# Designing a minibinder against a YkuD domain-containing protein

The target is a YkuD domain-containing protein from Bacteroidota.

Target sequence: MDLENDGLNEQAFEYAWRGYHNMLKKGLIRKKSVLTICDFSQPSYSPRMYVIDVRHKKLLYRTYVAHGQNSGEDYATSFSNDPDSYKSSLGFYVTKRTYIGRNGLSLRISGVDTGYNDRAAKRNIVLHGSSYVNPQYMSDFGTIGTSQGCPAMPTGISPKVIRAVRNGSCLFIYHPTQEYLEGSVVINGY

Starting binder sequence: MKTSEIVEIAKERFSSEENREKFEKGAQDEPKAKAKIKELLGLSPDVEIDDETLDKIVMIIQANR

All structures and outcomes here are computed predictions, and none has been checked by experiment.

## Candidate 1

Q: Binder Glu30 hydrogen-bonds to target Thr98, contacts Leu105 and forms salt bridges with Arg163 and Arg166. Binder Asp55 meets target Pro159 and pairs with Arg163, while binder Asp29 and Ala33 graze target Ile100. What does Asp29Tyr/Glu30Gln/Ala33Gly/Asp55Leu do?

A: Predicted affinity decreases, and the binder cannot be placed reliably. Removing negative charges opposite the arginines is a plausible cause, though no mutation is isolated.

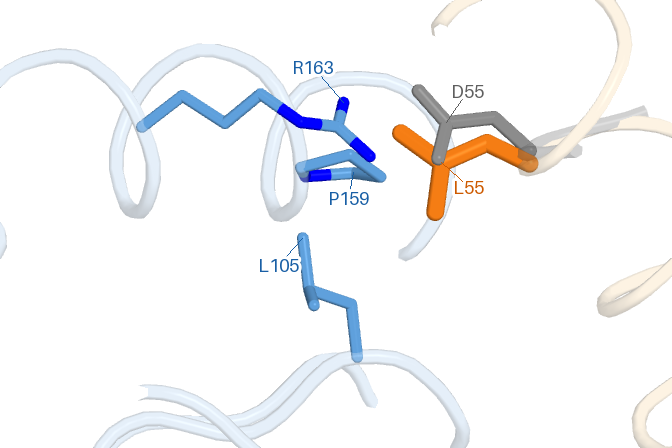
Asp55Leu near target Leu105, Pro159 and Arg163, with the old side chain gray, the new one orange and target residues blue. These views use one predicted model apiece and draw its polar contacts as dashes; the description keeps to bonds found in a majority of the models.

## Candidate 2

Q: Binder Gln28 makes a backbone-to-backbone hydrogen bond with target Ile100, and binder Gln62 bonds to the backbone of target Asn103. Binder Met59 brushes target Thr155. How does Gln28Asn/Asp55Asn/Met59Gln/Gln62His fare, given that it also replaces a partner of target Arg163?

A: It is predicted to be very harmful, leaving no dependable binding geometry. Asparagine keeps aspartate's shape without its charge, which may matter, but the other mutations could contribute.

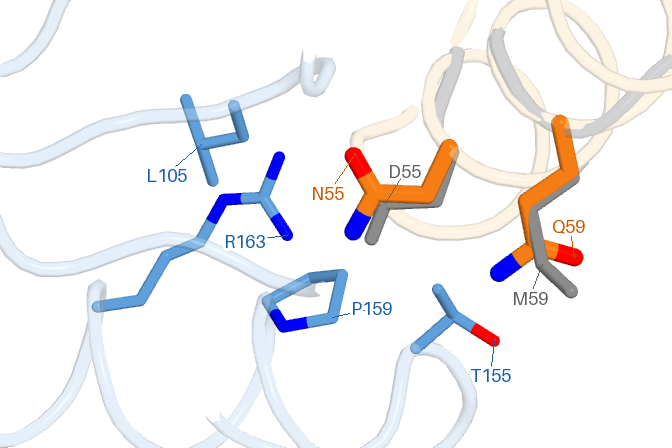
Asp55Asn and Met59Gln with target Thr155, Pro159 and Arg163.

## Candidate 3

Q: Binder Asp29 only skims target Tyr99 and Ile100, whereas binder Asp55 pairs with target Arg163. What follows from Asp29Glu/Asp55Gly?

A: Predicted affinity decreases sharply, and the docking becomes uncertain. Glycine cannot form the salt bridge and may loosen the binder's fourth helix, making it the likelier culprit.

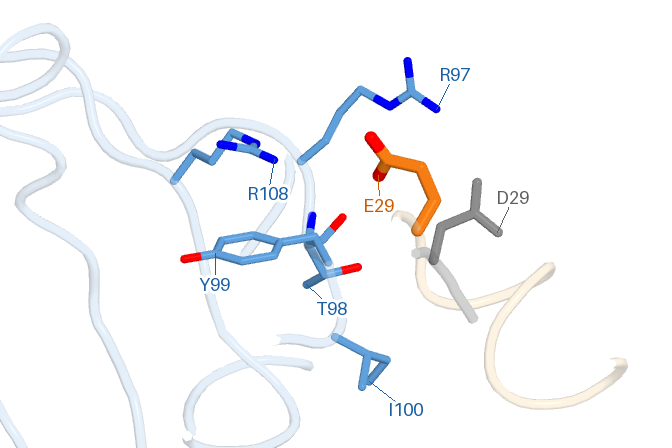
Asp29Glu beside target Thr98, Tyr99 and Ile100.

## Candidate 4

Q: Along the binder's fourth helix, Asp51 pairs with target Arg163, Val58 rests against target Gly104, and Gln62 bonds to target Asn103. What is expected of Asp29Tyr/Asp51Trp/Val58Asn/Gln62Ala?

A: A large decrease in predicted affinity results, with no trustworthy model of the complex. Charge pairing, nonpolar packing and hydrogen bonding may all suffer together.

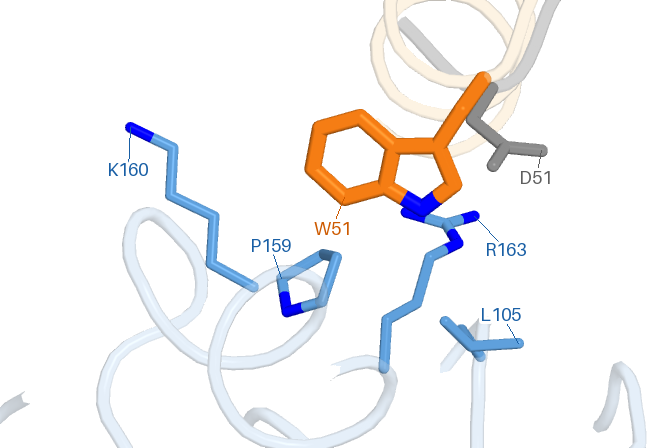
Asp51Trp near target Pro159, Lys160 and Arg163.

## Candidate 5

Q: Binder Ala27, in a loop, and Ala33, in the third helix, lightly touch target Ile100. How does Ala27Val/Ala33Ser compare with the running best?

A: The pair is predicted to be harmful, and the binder's position is unresolved. Such faint original contacts do not explain the loss.

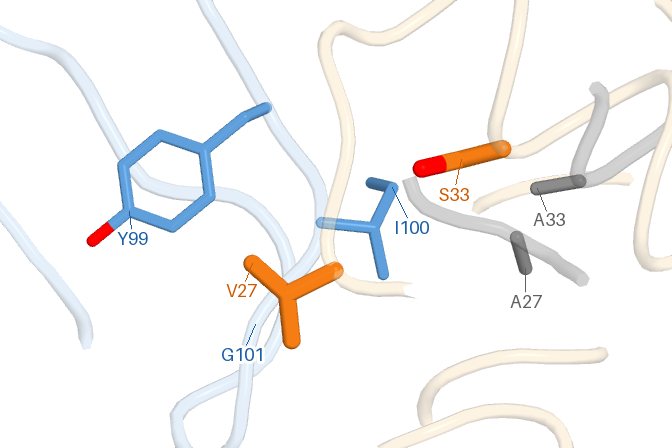
Ala27Val and Ala33Ser with target Tyr99, Ile100 and Gly101.

## Candidate 6

Q: Binder Phe23 and Gln28 engage target Ile100, binder Glu30 reaches target Arg163 and Arg166, and binder Gln62 meets target Asn103. What happens with Phe23Ser/Gln28Arg/Glu30Asn/Gln62Ala?

A: Predicted affinity decreases greatly, and no convincing arrangement emerges. Losing both nonpolar cover for the isoleucine and an acid facing the arginines could account for it.

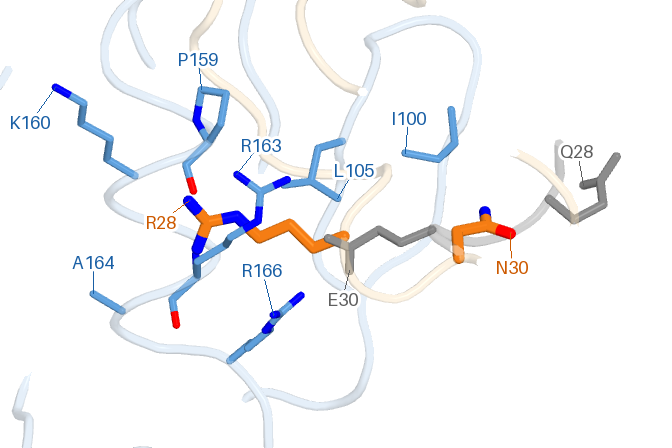
Glu30Asn and Gln28Arg with target Ile100, Leu105, Arg163 and Arg166.

## Candidate 7

Q: Target Arg163 pairs with binder Asp55 and is brushed by binder Leu54, while binder Gln28 and Ala33 adjoin target Ile100. What does Gln28Arg/Ala33Gly/Leu54Arg/Asp55Phe do?

A: The combination is predicted to be very harmful, with no reliable placement. Removing an acid and adding a positive charge near target Arg163 may turn attraction into repulsion.

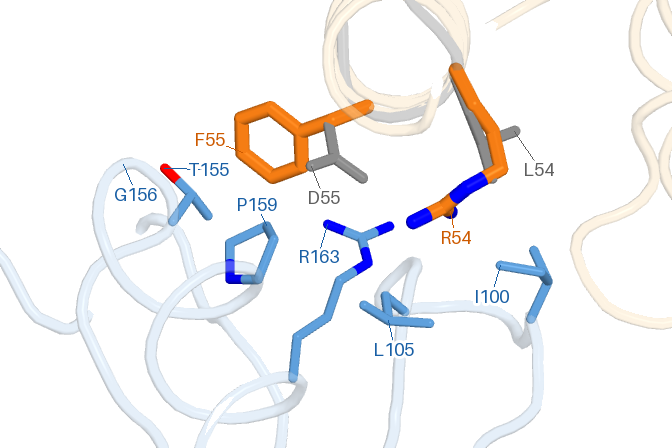
Asp55Phe and Leu54Arg near target Ile100, Pro159 and Arg163.

## Candidate 8

Q: Binder Glu24, in the second helix, has no stable target contact. Binder Gln62 lies against target Asn103 and bonds to its backbone. How does Glu24Leu/Gln62Val fare?

A: Predicted affinity increases, and this becomes the running best. Val62 gives up the hydrogen bond but still contacts target Asn103, and Leu24 grazes target Gly101 and Arg102. Binder Glu21 gains a salt bridge with target Arg102, and binder Met59 settles against target Thr155. The nonpolar replacements may seat the binder better along this target loop, although neither can be credited alone.

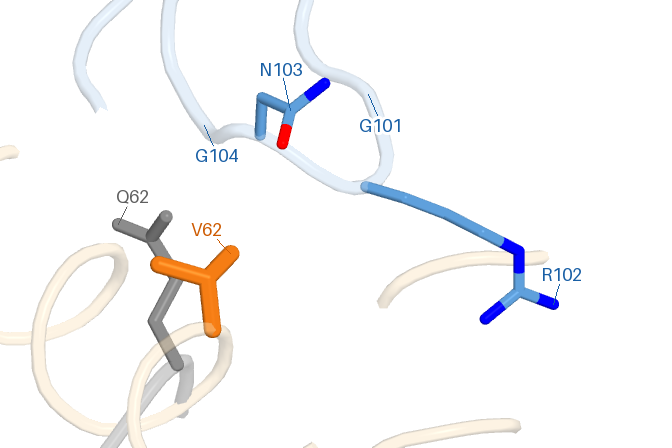
Gln62Val beside target Arg102, Asn103 and Gly104.

## Candidate 9

Q: In the running best, Arg65 bonds to the backbone of target Arg102, bringing like charges close. Binder Asp51 pairs with target Arg163, and binder Ala27 and Asp29 skim target Ile100. What comes of Ala27Met/Asp29Ile/Asp51Glu/Arg65Glu?

A: Predicted affinity decreases. Glu51 reaches both target Arg163 and Arg166, but Ile29 and Glu65 make no lasting contact, and binder Glu30 leaves target Leu105. These losses apparently outweigh the added salt bridge and some new packing elsewhere.

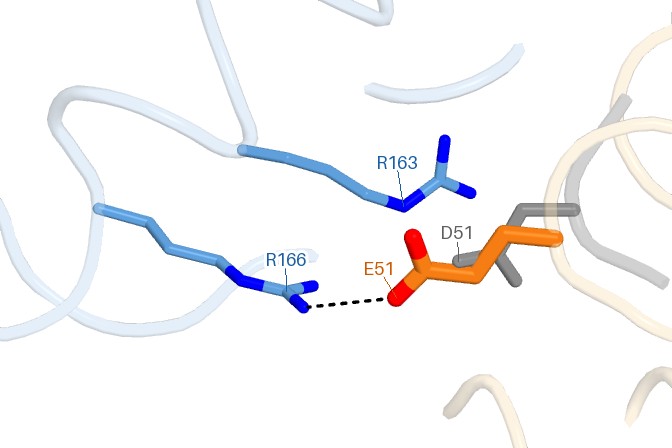
Asp51Glu with target Arg163 and Arg166.

## Candidate 10

Q: Binder Leu54 grazes target Arg163, and binder Asp55 pairs with that arginine while resting on target Pro159. What is the effect of Leu54Ala/Asp55Glu?

A: It is predicted to be very harmful, and the complex is poorly defined. Keeping the charge is not enough here: glutamate may be too long, the leucine's bulk may be needed, or both.

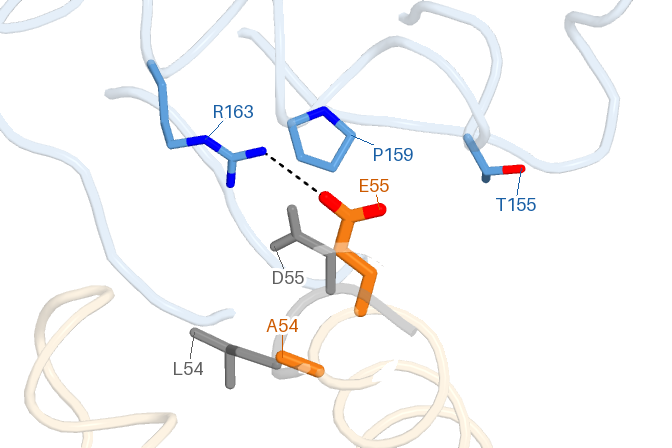
Asp55Glu and Leu54Ala near target Thr155, Pro159 and Arg163.

## Candidate 11

Q: Binder Ala27 brushes target Ile100, to which binder Gln28 bonds through its backbone. Binder Lys34 has no steady partner, and binder Arg65 lies against target Arg102. What does Ala27His/Gln28Leu/Lys34Arg/Arg65Gln do?

A: The set is predicted to be helpful and is carried forward in the running best. His27 lies against target Tyr99, Leu28 keeps the backbone bond, and Gln65 hydrogen-bonds to target Arg102, while Arg34 stays unengaged. Binder Leu54 and Val58 now contact target Ile100, and binder Leu24 closes on target Gly101. Broader packing and relief of charge repulsion are both plausible contributors.

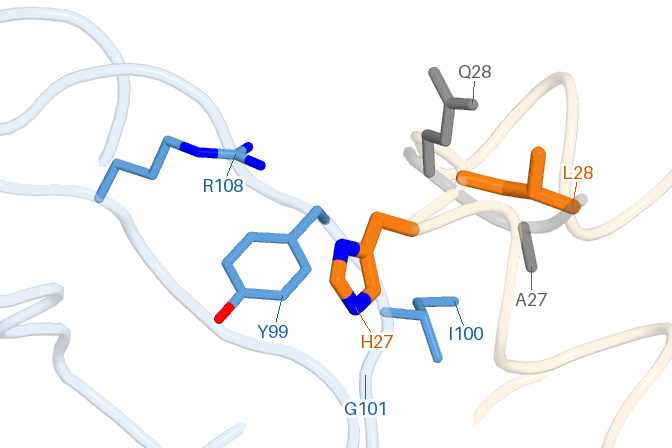
Ala27His and Gln28Leu with target Tyr99, Ile100 and Gly101.

## Candidate 12

Q: Binder Glu21 pairs with target Arg102, and binder Leu24 covers target Gly101 and Arg102. Binder His27 and Leu28 meet target Tyr99 and Ile100, respectively. How does Glu21Tyr/Leu24Arg/His27Tyr/Leu28Arg fare?

A: Predicted affinity decreases steeply. Tyr27 contacts target Tyr99 and Gly101, and Arg28 retains the backbone bond, but Tyr21 and Arg24 disengage. Losing an acid and adding positive charge near target Arg102 probably hurts.

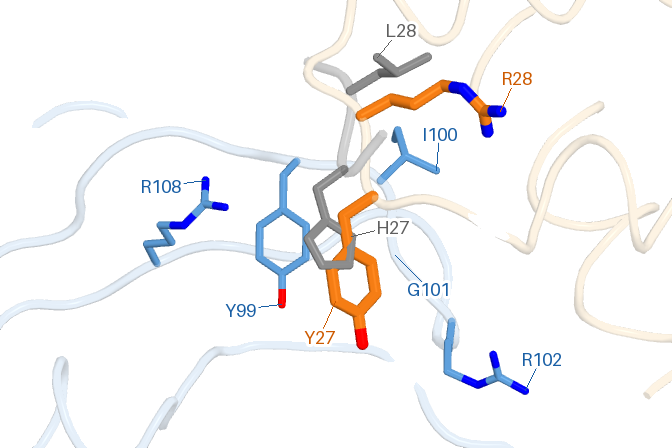
His27Tyr and Leu28Arg near target Tyr99, Ile100 and Arg102.

## Candidate 13

Q: Binder Leu28 and Leu54 engage target Ile100, and binder Glu30 and Asp51 share target Arg163. What follows from Leu28Val/Glu30Pro/Asp51Ala/Leu54Phe?

A: These mutations are predicted to be very harmful, and no clear binding mode remains. The missing acids offer a likely explanation, and proline could also distort the backbone at the binder's third helix.

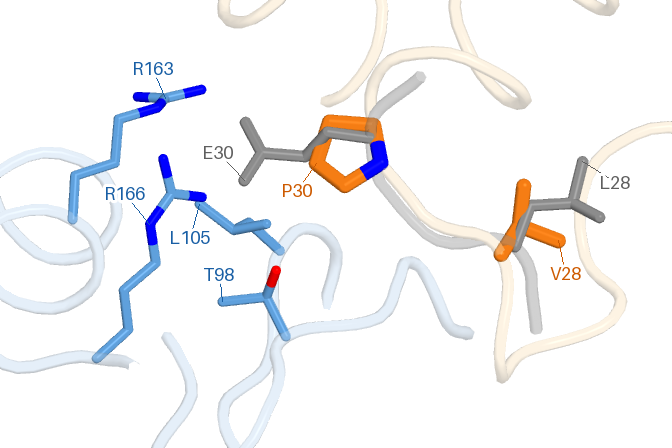
Glu30Pro and Leu28Val with target Thr98, Leu105, Arg163 and Arg166.

## Candidate 14

Q: In the binder's second helix, Phe23 presses against target Ile100, and Lys25 has no regular target contact. What does Phe23Leu/Lys25Gly change?

A: It is predicted to be harmless but no improvement, so the running best stands. Leu23 only grazes target Ile100, and some packing elsewhere is lost. New bonds may compensate: binder His27 and Asp29 engage target Arg108, and binder Glu30 pairs backbones with target Thr98.

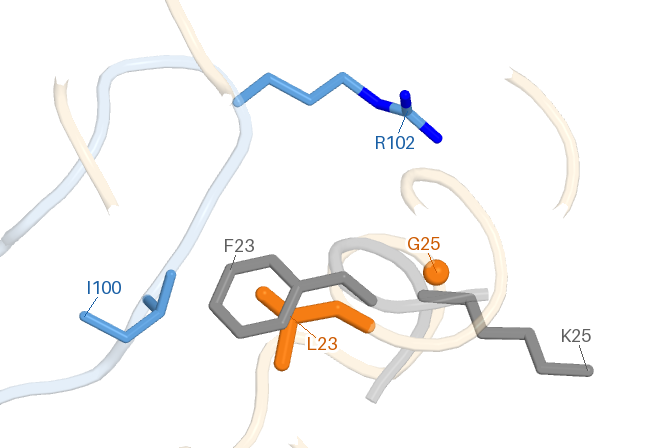
Phe23Leu and Lys25Gly with target Ile100 and Arg102.

## Candidate 15

Q: Binder Glu21 pairs with target Arg102, and binder His27 and, more faintly, Asp29 touch target Tyr99. Binder Val58 sits against target Ile100 and Gly104. What is expected of Glu21Met/His27Tyr/Asp29Glu/Val58Glu?

A: Predicted affinity decreases markedly, with no credible docked structure. Burying a charge at position 58 and removing the salt bridge at 21 could each be costly.

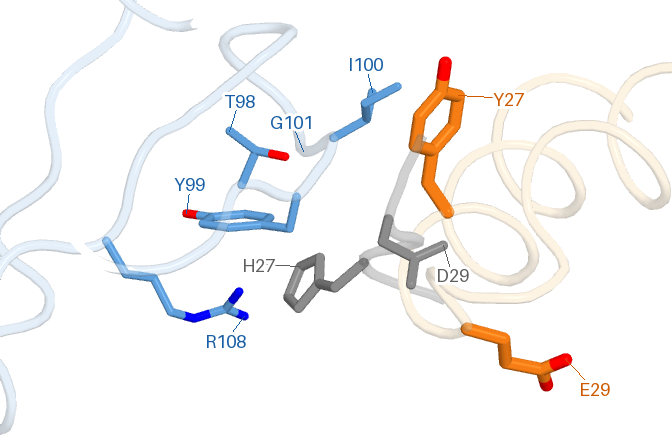
His27Tyr and Asp29Glu near target Thr98, Tyr99 and Arg108.

## Candidate 16

Q: Binder Ser15, in the first helix, makes no consistent target contact, while binder Asp55 meets target Pro159 and Arg163. How does Ser15Lys/Asp55Val compare?

A: The decrease in predicted affinity is large. Val55 still touches the proline but cannot pair with the arginine, and packing thins at target Ile100, Gly101 and Arg102. Since Lys15 stays off the target, the lost salt bridge is the likeliest cause.

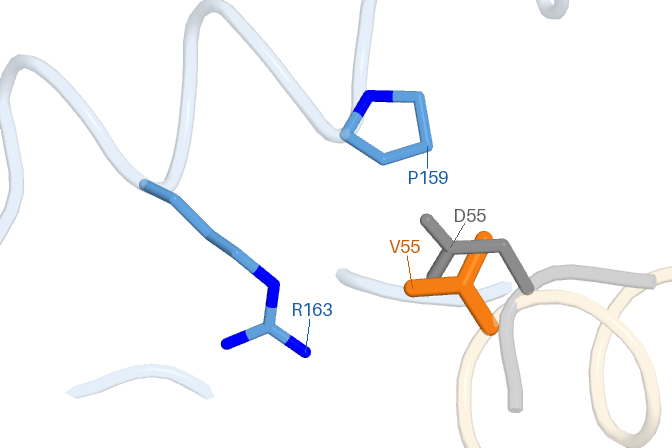
Asp55Val beside target Pro159 and Arg163.

## Candidate 17

Q: Neither Glu52 nor Ile60, in the binder's fourth helix, steadily touches the target. What does Glu52Asp/Ile60Val do?

A: Predicted affinity is essentially unchanged, and the mutations are not kept. Binder Val62 loses a contact with target Arg102, but both conservative replacements remain outside the interface, which probably explains the tolerance.

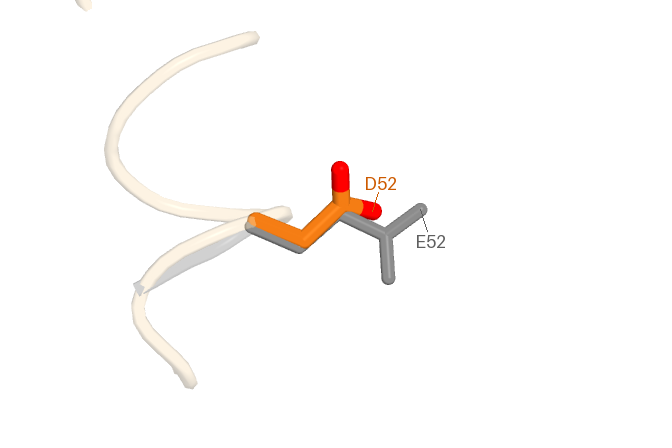
Glu52Asp, with no target residue near enough to be drawn.

## Candidate 18

Q: Binder Phe23 covers target Ile100, binder Asp51 and Asp55 pair with target Arg163, and binder Gln65 bonds to target Arg102. What results from Phe23Asp/Asp51Glu/Asp55Tyr/Gln65Glu?

A: It is predicted to be very harmful, and the binder finds no well-supported position. A charge beside the isoleucine and a bulky neutral ring at 55 are both reasonable suspects.

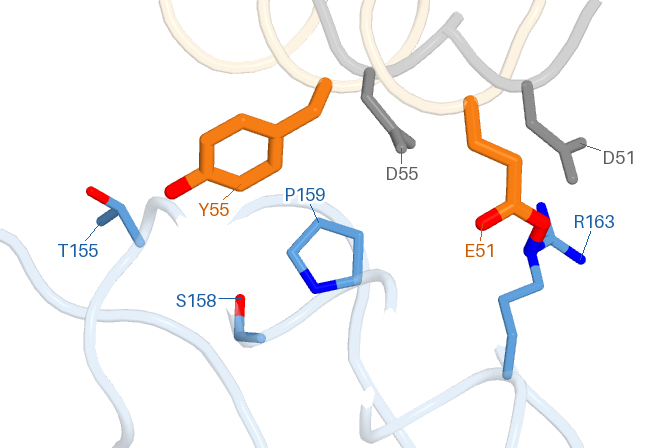
Asp55Tyr and Asp51Glu near target Thr155, Pro159 and Arg163.

## The overall best and what the target wants

Candidate 11 is the overall best, with predicted affinity far above that of the start. It carries Glu24Leu/Gln62Val together with Ala27His/Gln28Leu/Lys34Arg/Arg65Gln.

Final binder sequence: MKTSEIVEIAKERFSSEENREKFLKGHLDEPKARAKIKELLGLSPDVEIDDETLDKIVMIIVANQ

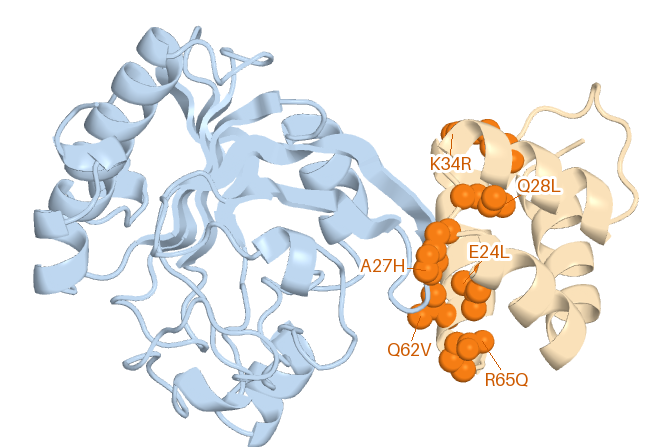
The final complex, with the target pale blue, the binder pale orange and side chains that differ from the start as orange spheres.

The predictions favor acids at binder positions 30, 51 and 55, facing target Arg163, with Glu30 also reaching target Arg166. Asp55 has the most support: every candidate replacing it loses predicted affinity, even with glutamate, although each carries other mutations.

Around target Tyr99, Ile100 and Gly104, they favor nonpolar side chains at binder positions 23, 54 and 58, histidine at 27, and a backbone hydrogen bond from 28 that several side chains can support. Binder Met59 extends the packing to target Thr155. Around target Arg102, the favored binder combination is an acid at 21, nonpolar residues at 24 and 62, and neutral glutamine at 65.

The predictions argue against removing the interface acids, adding positive charge near target Arg102 or Arg163, and placing charged side chains against target Ile100. Because the mutations come in groups, these preferences for individual positions remain inferences.